Scientist: How does a small binder grip a surface where lysines, arginines and carboxylates lie among hydrophobic side chains, so that burying one kind risks stranding the other? The target is an EF-hand domain-containing protein from an uncultured Sphingomonas, possibly just one domain of it.

Target sequence: MKTIIIGLALVASCTAARAQTGALPAHLAKMDVDGDGKLSQAEFASDRAKVHKMLDANRDGKVTAEEATAYFVKIAPAEDPKTVKRIAEITSADTNGDGTTVGEMVAVRNADFTKRDKNGDGFLTAEDM

Starting minibinder: QLYATERQLRRLLRLLDRALADLPGDDDDPDPGSLYTVVKFVLKSDRRAVRRMLATGRRDKRDYRRIARVGIDAYEEWNQ

Modelled complex:
Amino acid sequence: MKTIIIGLALVASCTAARAQTGALPAHLAKMDVDGDGKLSQAEFASDRAKVHKMLDANRDGKVTAEEATAYFVKIAPAEDPKTVKRIAEITSADTNGDGTTVGEMVAVRNADFTKRDKNGDGFLTAEDM
Amino acid sequence: QLYATERQLRRLLRLLDRALADLPGDDDDPDPGSLYTVVKFVLKSDRRAVRRMLATGRRDKRDYRRIARVGIDAYEEWNQ
Repeated sequence: MKTIIIGLALVASCTAARAQTGALPAHLAKMDVDGDGKLSQAEFASDRAKVHKMLDANRDGKVTAEEATAYFVKIAPAEDPKTVKRIAEITSADTNGDGTTVGEMVAVRNADFTKRDKNGDGFLTAEDM
Repeated sequence: QLYATERQLRRLLRLLDRALADLPGDDDDPDPGSLYTVVKFVLKSDRRAVRRMLATGRRDKRDYRRIARVGIDAYEEWNQ
């Protein structure tokens, strides 16, 4: 991926990015690497590792409720509905009570993908949002 | 010695404005936990903090360094 983006794929990526912005909502458009207006299950979950890395302050692979709270309250008050939602999304994925792993965050996205993929064809489109 | 200069803050503000211009869309994103939404959220917060430092003259170097490293690094992860 990195090498392809740096090399010849830069031209193709620019073309695909323009197609993405015309079809999918902004929060998903960049994850549609092929620019075909569809997201695979893997693409829909592809940002989980990066988000987890941003939240995992002690780098132990587990984001606790305390870590998620500490991150998001620096930016908006704890009682802001968006803050509550962001923290709850992380903490509700924690099946063991010892902190949320990347794998647990991916599992939540995979379940959401299955729920949204009404035709069962393995892709989400703007209509499925 | 613990203070960012006005020039440093204005340069950082321009970088934040450019990064935010690359992330169009509104705040009513139905997926508040996505990388896009979190990065946009961080960048907006950082821009607000830099604007406050410029307006008040309280230019703590530690806050400047955090923003220059953490906020922009989050945007670079988005653009990899």

Colleague: Every structure and binding outcome here is computed from models of the complex, and none is measured. The binder presents a loop and its second and third helices to a largely helical site. Each step is compared with the parent sequence, the best design up to that point.

Scientist: Binder D46, in helix 2, has no steady target contact. What would you expect from D46A?

Colleague: Expect much weaker binding. The model finds no reliable pose, which the contacts don't explain. The aspartate may support the binder's own structure.

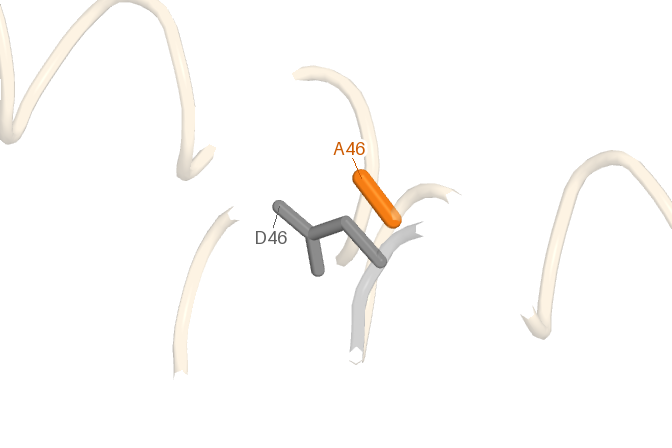
D46A overlaid on the parent's pose, with no target residue near enough to draw; close-ups show old side chains in gray, new ones in orange and target residues in blue. In every panel, a dashed line is a polar contact in that particular model; the text follows the consensus of the predictions, so the two can differ.

Scientist: Binder P32 rests on target K85, with a backbone hydrogen bond to R86, while binder T37 grazes target H27 and R86. Does P32E+T37V make the binder stickier?

Colleague: No, it is predicted to be less sticky, with no dependable pose. Losing proline could loosen the loop, and valine removes a hydroxyl, but the effects can't be separated.

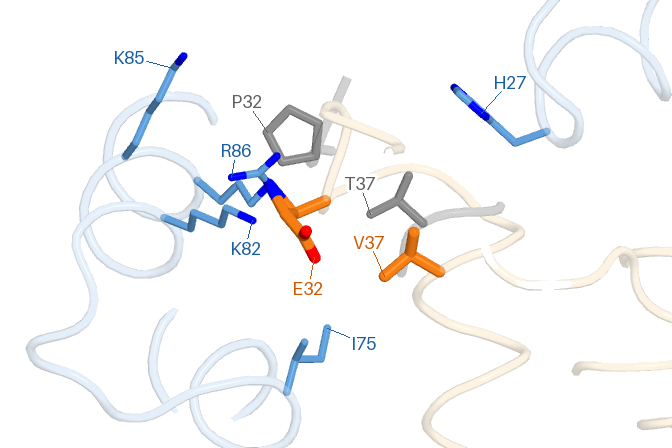
P32E+T37V with target H27, K85 and R86.

Scientist: Binder E77, in helix 3, forms a salt bridge with target K53 and a backbone hydrogen bond to K50. What does E77L do to affinity?

Colleague: It raises predicted affinity, and this becomes the parent sequence. The pose shifts, and leucine keeps the backbone bond while packing on target M54. That hydrophobic contact may outweigh the lost salt bridge in this setting.

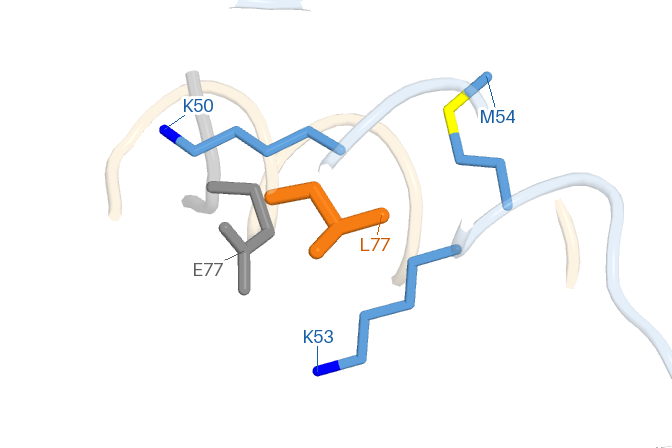
E77L with target K50, K53 and M54.

Scientist: Also in helix 3, V70 touches target Y71, and W78 lies against target K30 with a backbone hydrogen bond to it. Is it true that V70K+W78Y binds more poorly than the parent sequence?

Colleague: No, it is predicted to bind more strongly, and both replacements carry forward. Y78 still lies against K30 but makes its backbone bond to target K50, and binder N79 gains a hydrogen bond to K30. K70 retains the Y71 contact, though near the like charge of target K74. The helix end may sit better, but neither replacement earns individual credit.

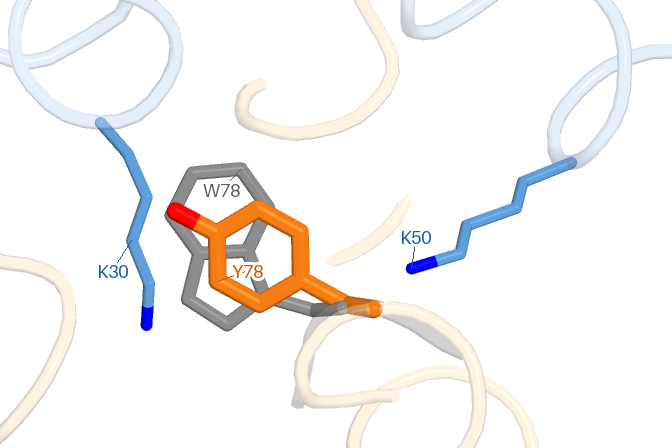
W78Y with target K30 and K50.

Scientist: The binder's loop residue D31 touches target H27 and forms a salt bridge with R109, but lies near the negative E89. After D31V, how well does it bind?

Colleague: Probably far less well, since no convincing pose emerges. The salt bridge seems to matter more than any repulsion that valine relieves.

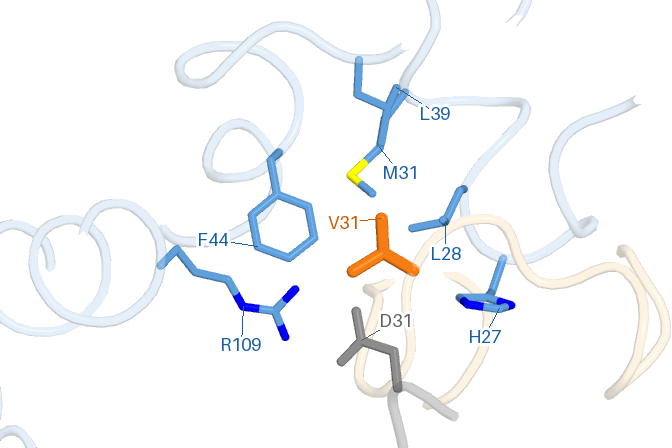
D31V overlaid on the parent's pose, with target H27, L28 and R109.

Scientist: The binder's terminal Q80 makes a backbone hydrogen bond to target K50. Does Q80W improve recognition?

Colleague: No, predicted recognition worsens sharply, and the model cannot place the binder reliably. Tryptophan has the same backbone, so its bulk or lower polarity may be the trouble.

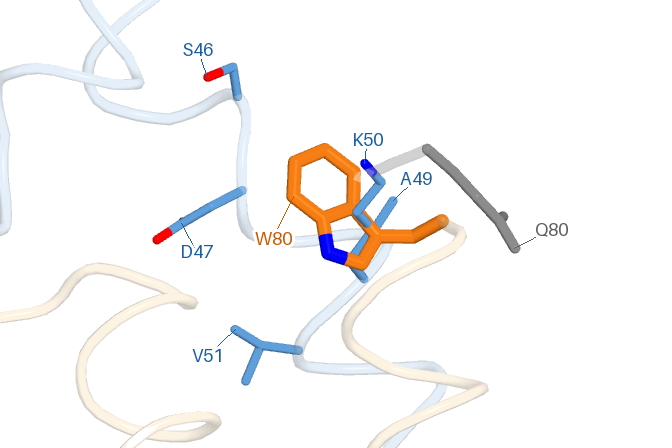
Q80W overlaid on the parent's pose, with target D47, K50 and V51.

Scientist: Binder P30 touches target H27. L77 lies against target K50, K53 and M54, with its backbone bond to K50. What would you expect from P30I+L77E?

Colleague: Expect much weaker binding. E77 contacts only K50, with no salt bridge. I30 moves to target R18, P25 and R116, and binder P32 leaves K82 and R86. Binder P24 and D26 gain contacts, but these apparently don't offset the losses.

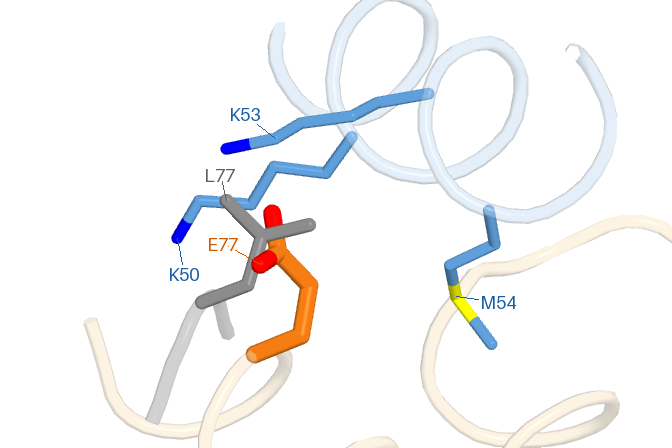
L77E with target K50, K53 and M54.

Scientist: Binder A19, in helix 1, makes no lasting target contact, and K70 touches target Y71 close to K74. Does A19F+K70V make it stickier?

Colleague: Yes, stickier in the prediction, giving a new parent sequence. V70 packs on both Y71 and K74, and binder V38 gains contact with target M54. Removing a positive charge beside K74 plausibly helps. F19 makes no steady contact, though an indirect contribution remains possible.

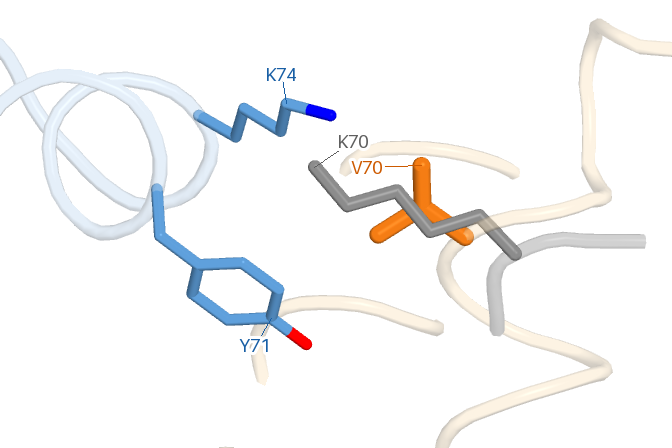
K70V with target Y71 and K74.

Scientist: Binder P30 still touches target H27, and L77 still meets K50, K53 and M54. Binder K61, in helix 3, has no steady contact. What does P30I+K61Y+L77E do to affinity?

Colleague: It lowers the modelled affinity. E77 regains the K53 salt bridge, and Y61 stays off the interface. However, I30 touches P25 instead of H27, and binder D29 loses its K82 contact and R86 salt bridge. Those loop losses could account for the drop.

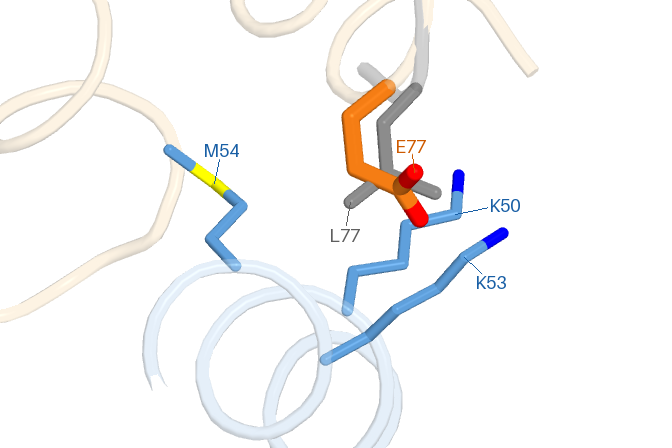
L77E with target K50, K53 and M54, the parent overlaid on the new pose.

Scientist: Binder L35, in helix 2, packs against target D47, K50 and V51, with a backbone bond to D47. Binder Y78 meets K30 and K50, and N79 brushes K30. Am I right that L35Y+Y78F+N79S binds more poorly?

Colleague: Yes, it is predicted to bind far more poorly, with no trustworthy pose. Tyrosine could crowd leucine's place, but the other two replacements prevent a firm attribution.

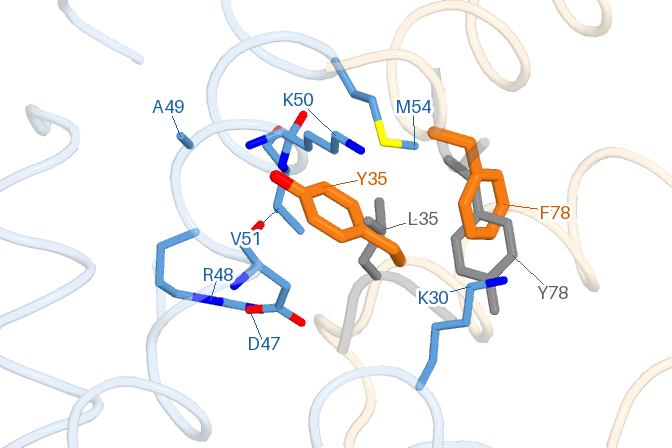
L35Y+Y78F overlaid on the parent's pose, with target K30, D47, K50 and V51.

Scientist: Binder D63, in helix 3, has no steady contact, while P30 and L77 sit as before. After P30I+D63L+L77E, how well does it bind?

Colleague: Probably better than before, and all three replacements enter the parent sequence. I30 now touches both target P25 and H27, while E77 packs on K50 and M54 and pairs with K53. Binder P24 and D26 add contacts around target P25 to H27, as they did in the weaker I30 variants. L63 has no steady contact either. Since P30I+L77E fares worse with K61Y, the context in helix 3 seems to matter, perhaps through the binder's fold.

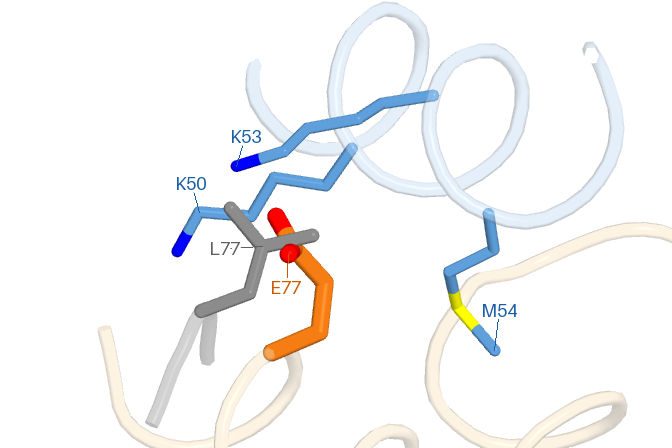
L77E with target K50, K53 and M54.

Scientist: Binder Q80 retains its backbone bond to target K50. Does Q80Y improve recognition?

Colleague: No, computed recognition falls steeply, and no reliable pose remains. Together with tryptophan, this suggests that large aromatics fit this terminus badly.

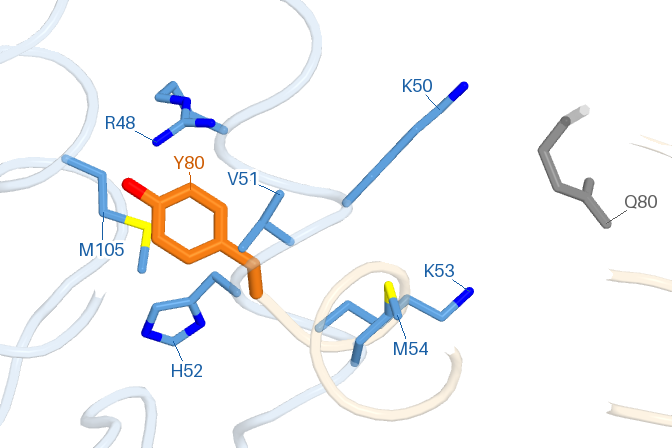
Q80Y overlaid on the parent's pose, with target K50, K53 and M54.

Scientist: Binder Y36, in helix 2, rests against target H27. What would you expect from Y36F?

Colleague: Expect roughly unchanged binding, so the parent sequence keeps tyrosine. Phenylalanine preserves the H27 contact, suggesting that the hydroxyl adds little.

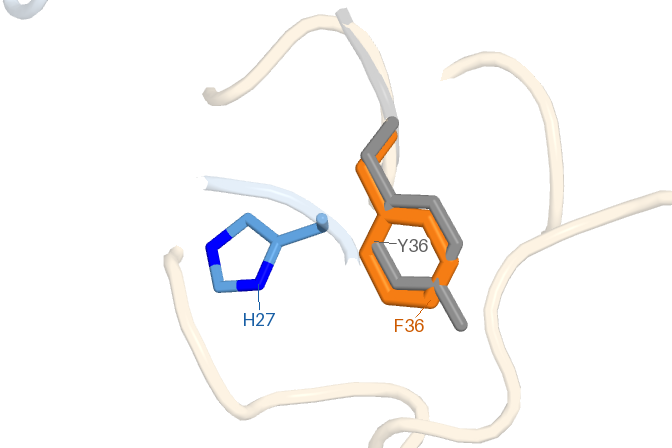
Y36F with target H27.

Scientist: Binder P32 now touches target E89, and E77 meets K50, M54 and its salt-bridge partner K53. Does P32A+E77D make it stickier?

Colleague: No, it is predicted to be far less sticky, without a credible pose. Aspartate keeps the charge but may lack the reach of glutamate or leucine, while alanine may loosen the loop. Either could be responsible.

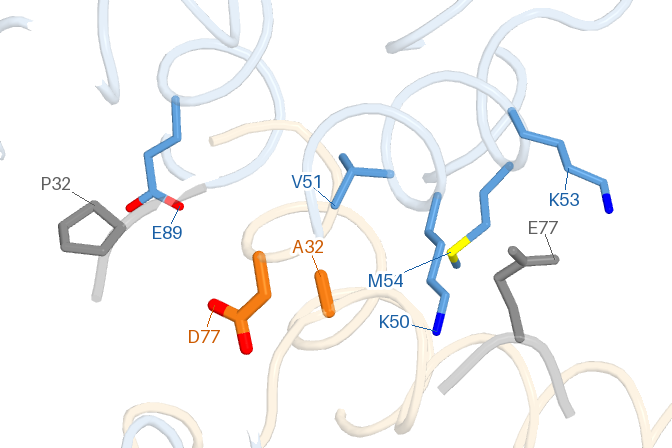
P32A+E77D overlaid on the parent's pose, with target K50, K53, M54 and E89.

Scientist: In this parent sequence, binder D46 touches target I75. What does D46F do to affinity?

Colleague: It lowers predicted affinity greatly, leaving the pose uncertain. A hydrophobic neighbour might seem to invite phenylalanine, but both small and large nonpolar replacements fare badly. Aspartate's polarity may be needed, though the contacts don't show why.

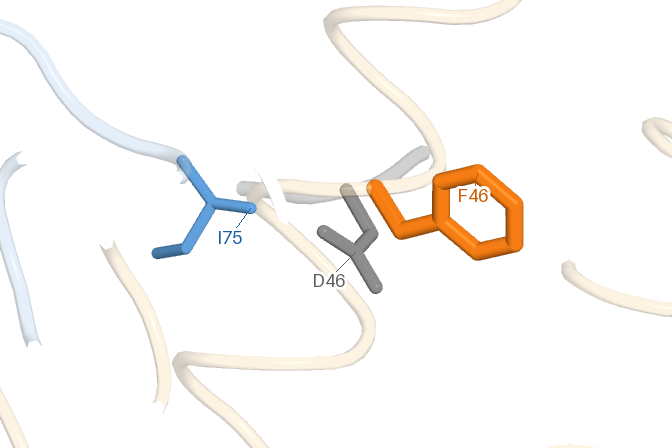
D46F overlaid on the parent's pose, with target I75.

Scientist: Binder L35 still packs on target D47, K50 and V51, with its backbone bond to D47. Is it true that L35H binds more poorly?

Colleague: Yes, much more poorly in the prediction, although histidine keeps those same contacts. Elsewhere, binder D29 loses its salt bridges to target K85 and R86, and D31 approaches the negative D112. A polar ring may fit this spot less well than leucine and unsettle the preceding loop.

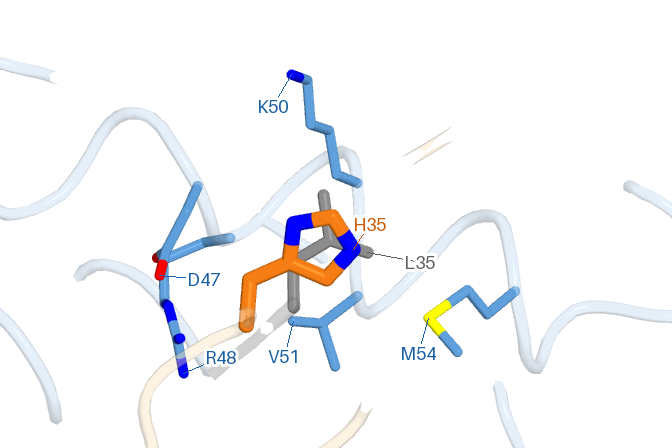
L35H with target D47, K50 and V51.

Scientist: Which design comes out best overall?

Colleague: The parent sequence formed by P30I+D63L+L77E, which is predicted to bind far better than the start, with a confidently modelled interface. Its net changes are A19F+P30I+D63L+W78Y, since positions 70 and 77 return to their original residues.

Final sequence: QLYATERQLRRLLRLLDRFLADLPGDDDDIDPGSLYTVVKFVLKSDRRAVRRMLATGRRDKRLYRRIARVGIDAYEEYNQ

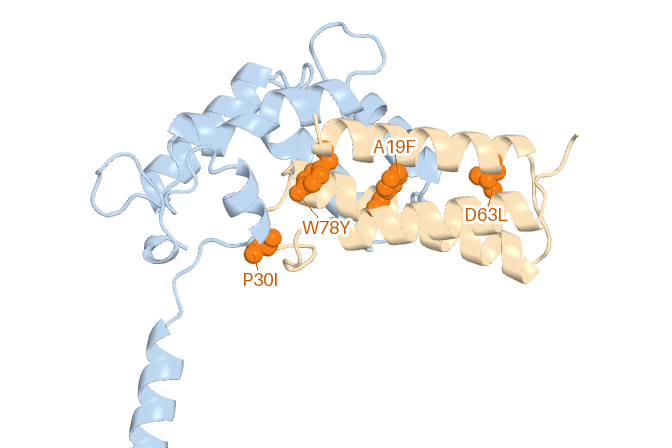
The final complex, with the target pale blue, the binder pale orange and side chains that differ from the start as orange spheres.

Scientist: So what does this target want from a binder?

Colleague: The predictions favor an acidic loop, with binder D29 pairing with target K85 and R86, and D31 with R109. Binder P24, D26, I30 and an aromatic ring at 36, either tyrosine or phenylalanine, gather around target P25 to H27.

Along helix 2 they favor hydrophobic side chains: leucine at 35 against target V51 and K50, with V38, V39, F41 and V42 covering target M54, Y71, F72 and A76. In helix 3, the best design sets V70 against target K74 and I75, and Y78 against K30. Position 77 accommodates leucine or glutamate depending on context, both able to reach target M54.

The predictions argue against removing the charge at binder 31, nonpolar replacements at 46, histidine at 35 and large aromatics at 80. With less certainty, because those replacements come in combinations, they also favor keeping P32 and avoiding tyrosine at 35, lysine at 70 and aspartate at 77.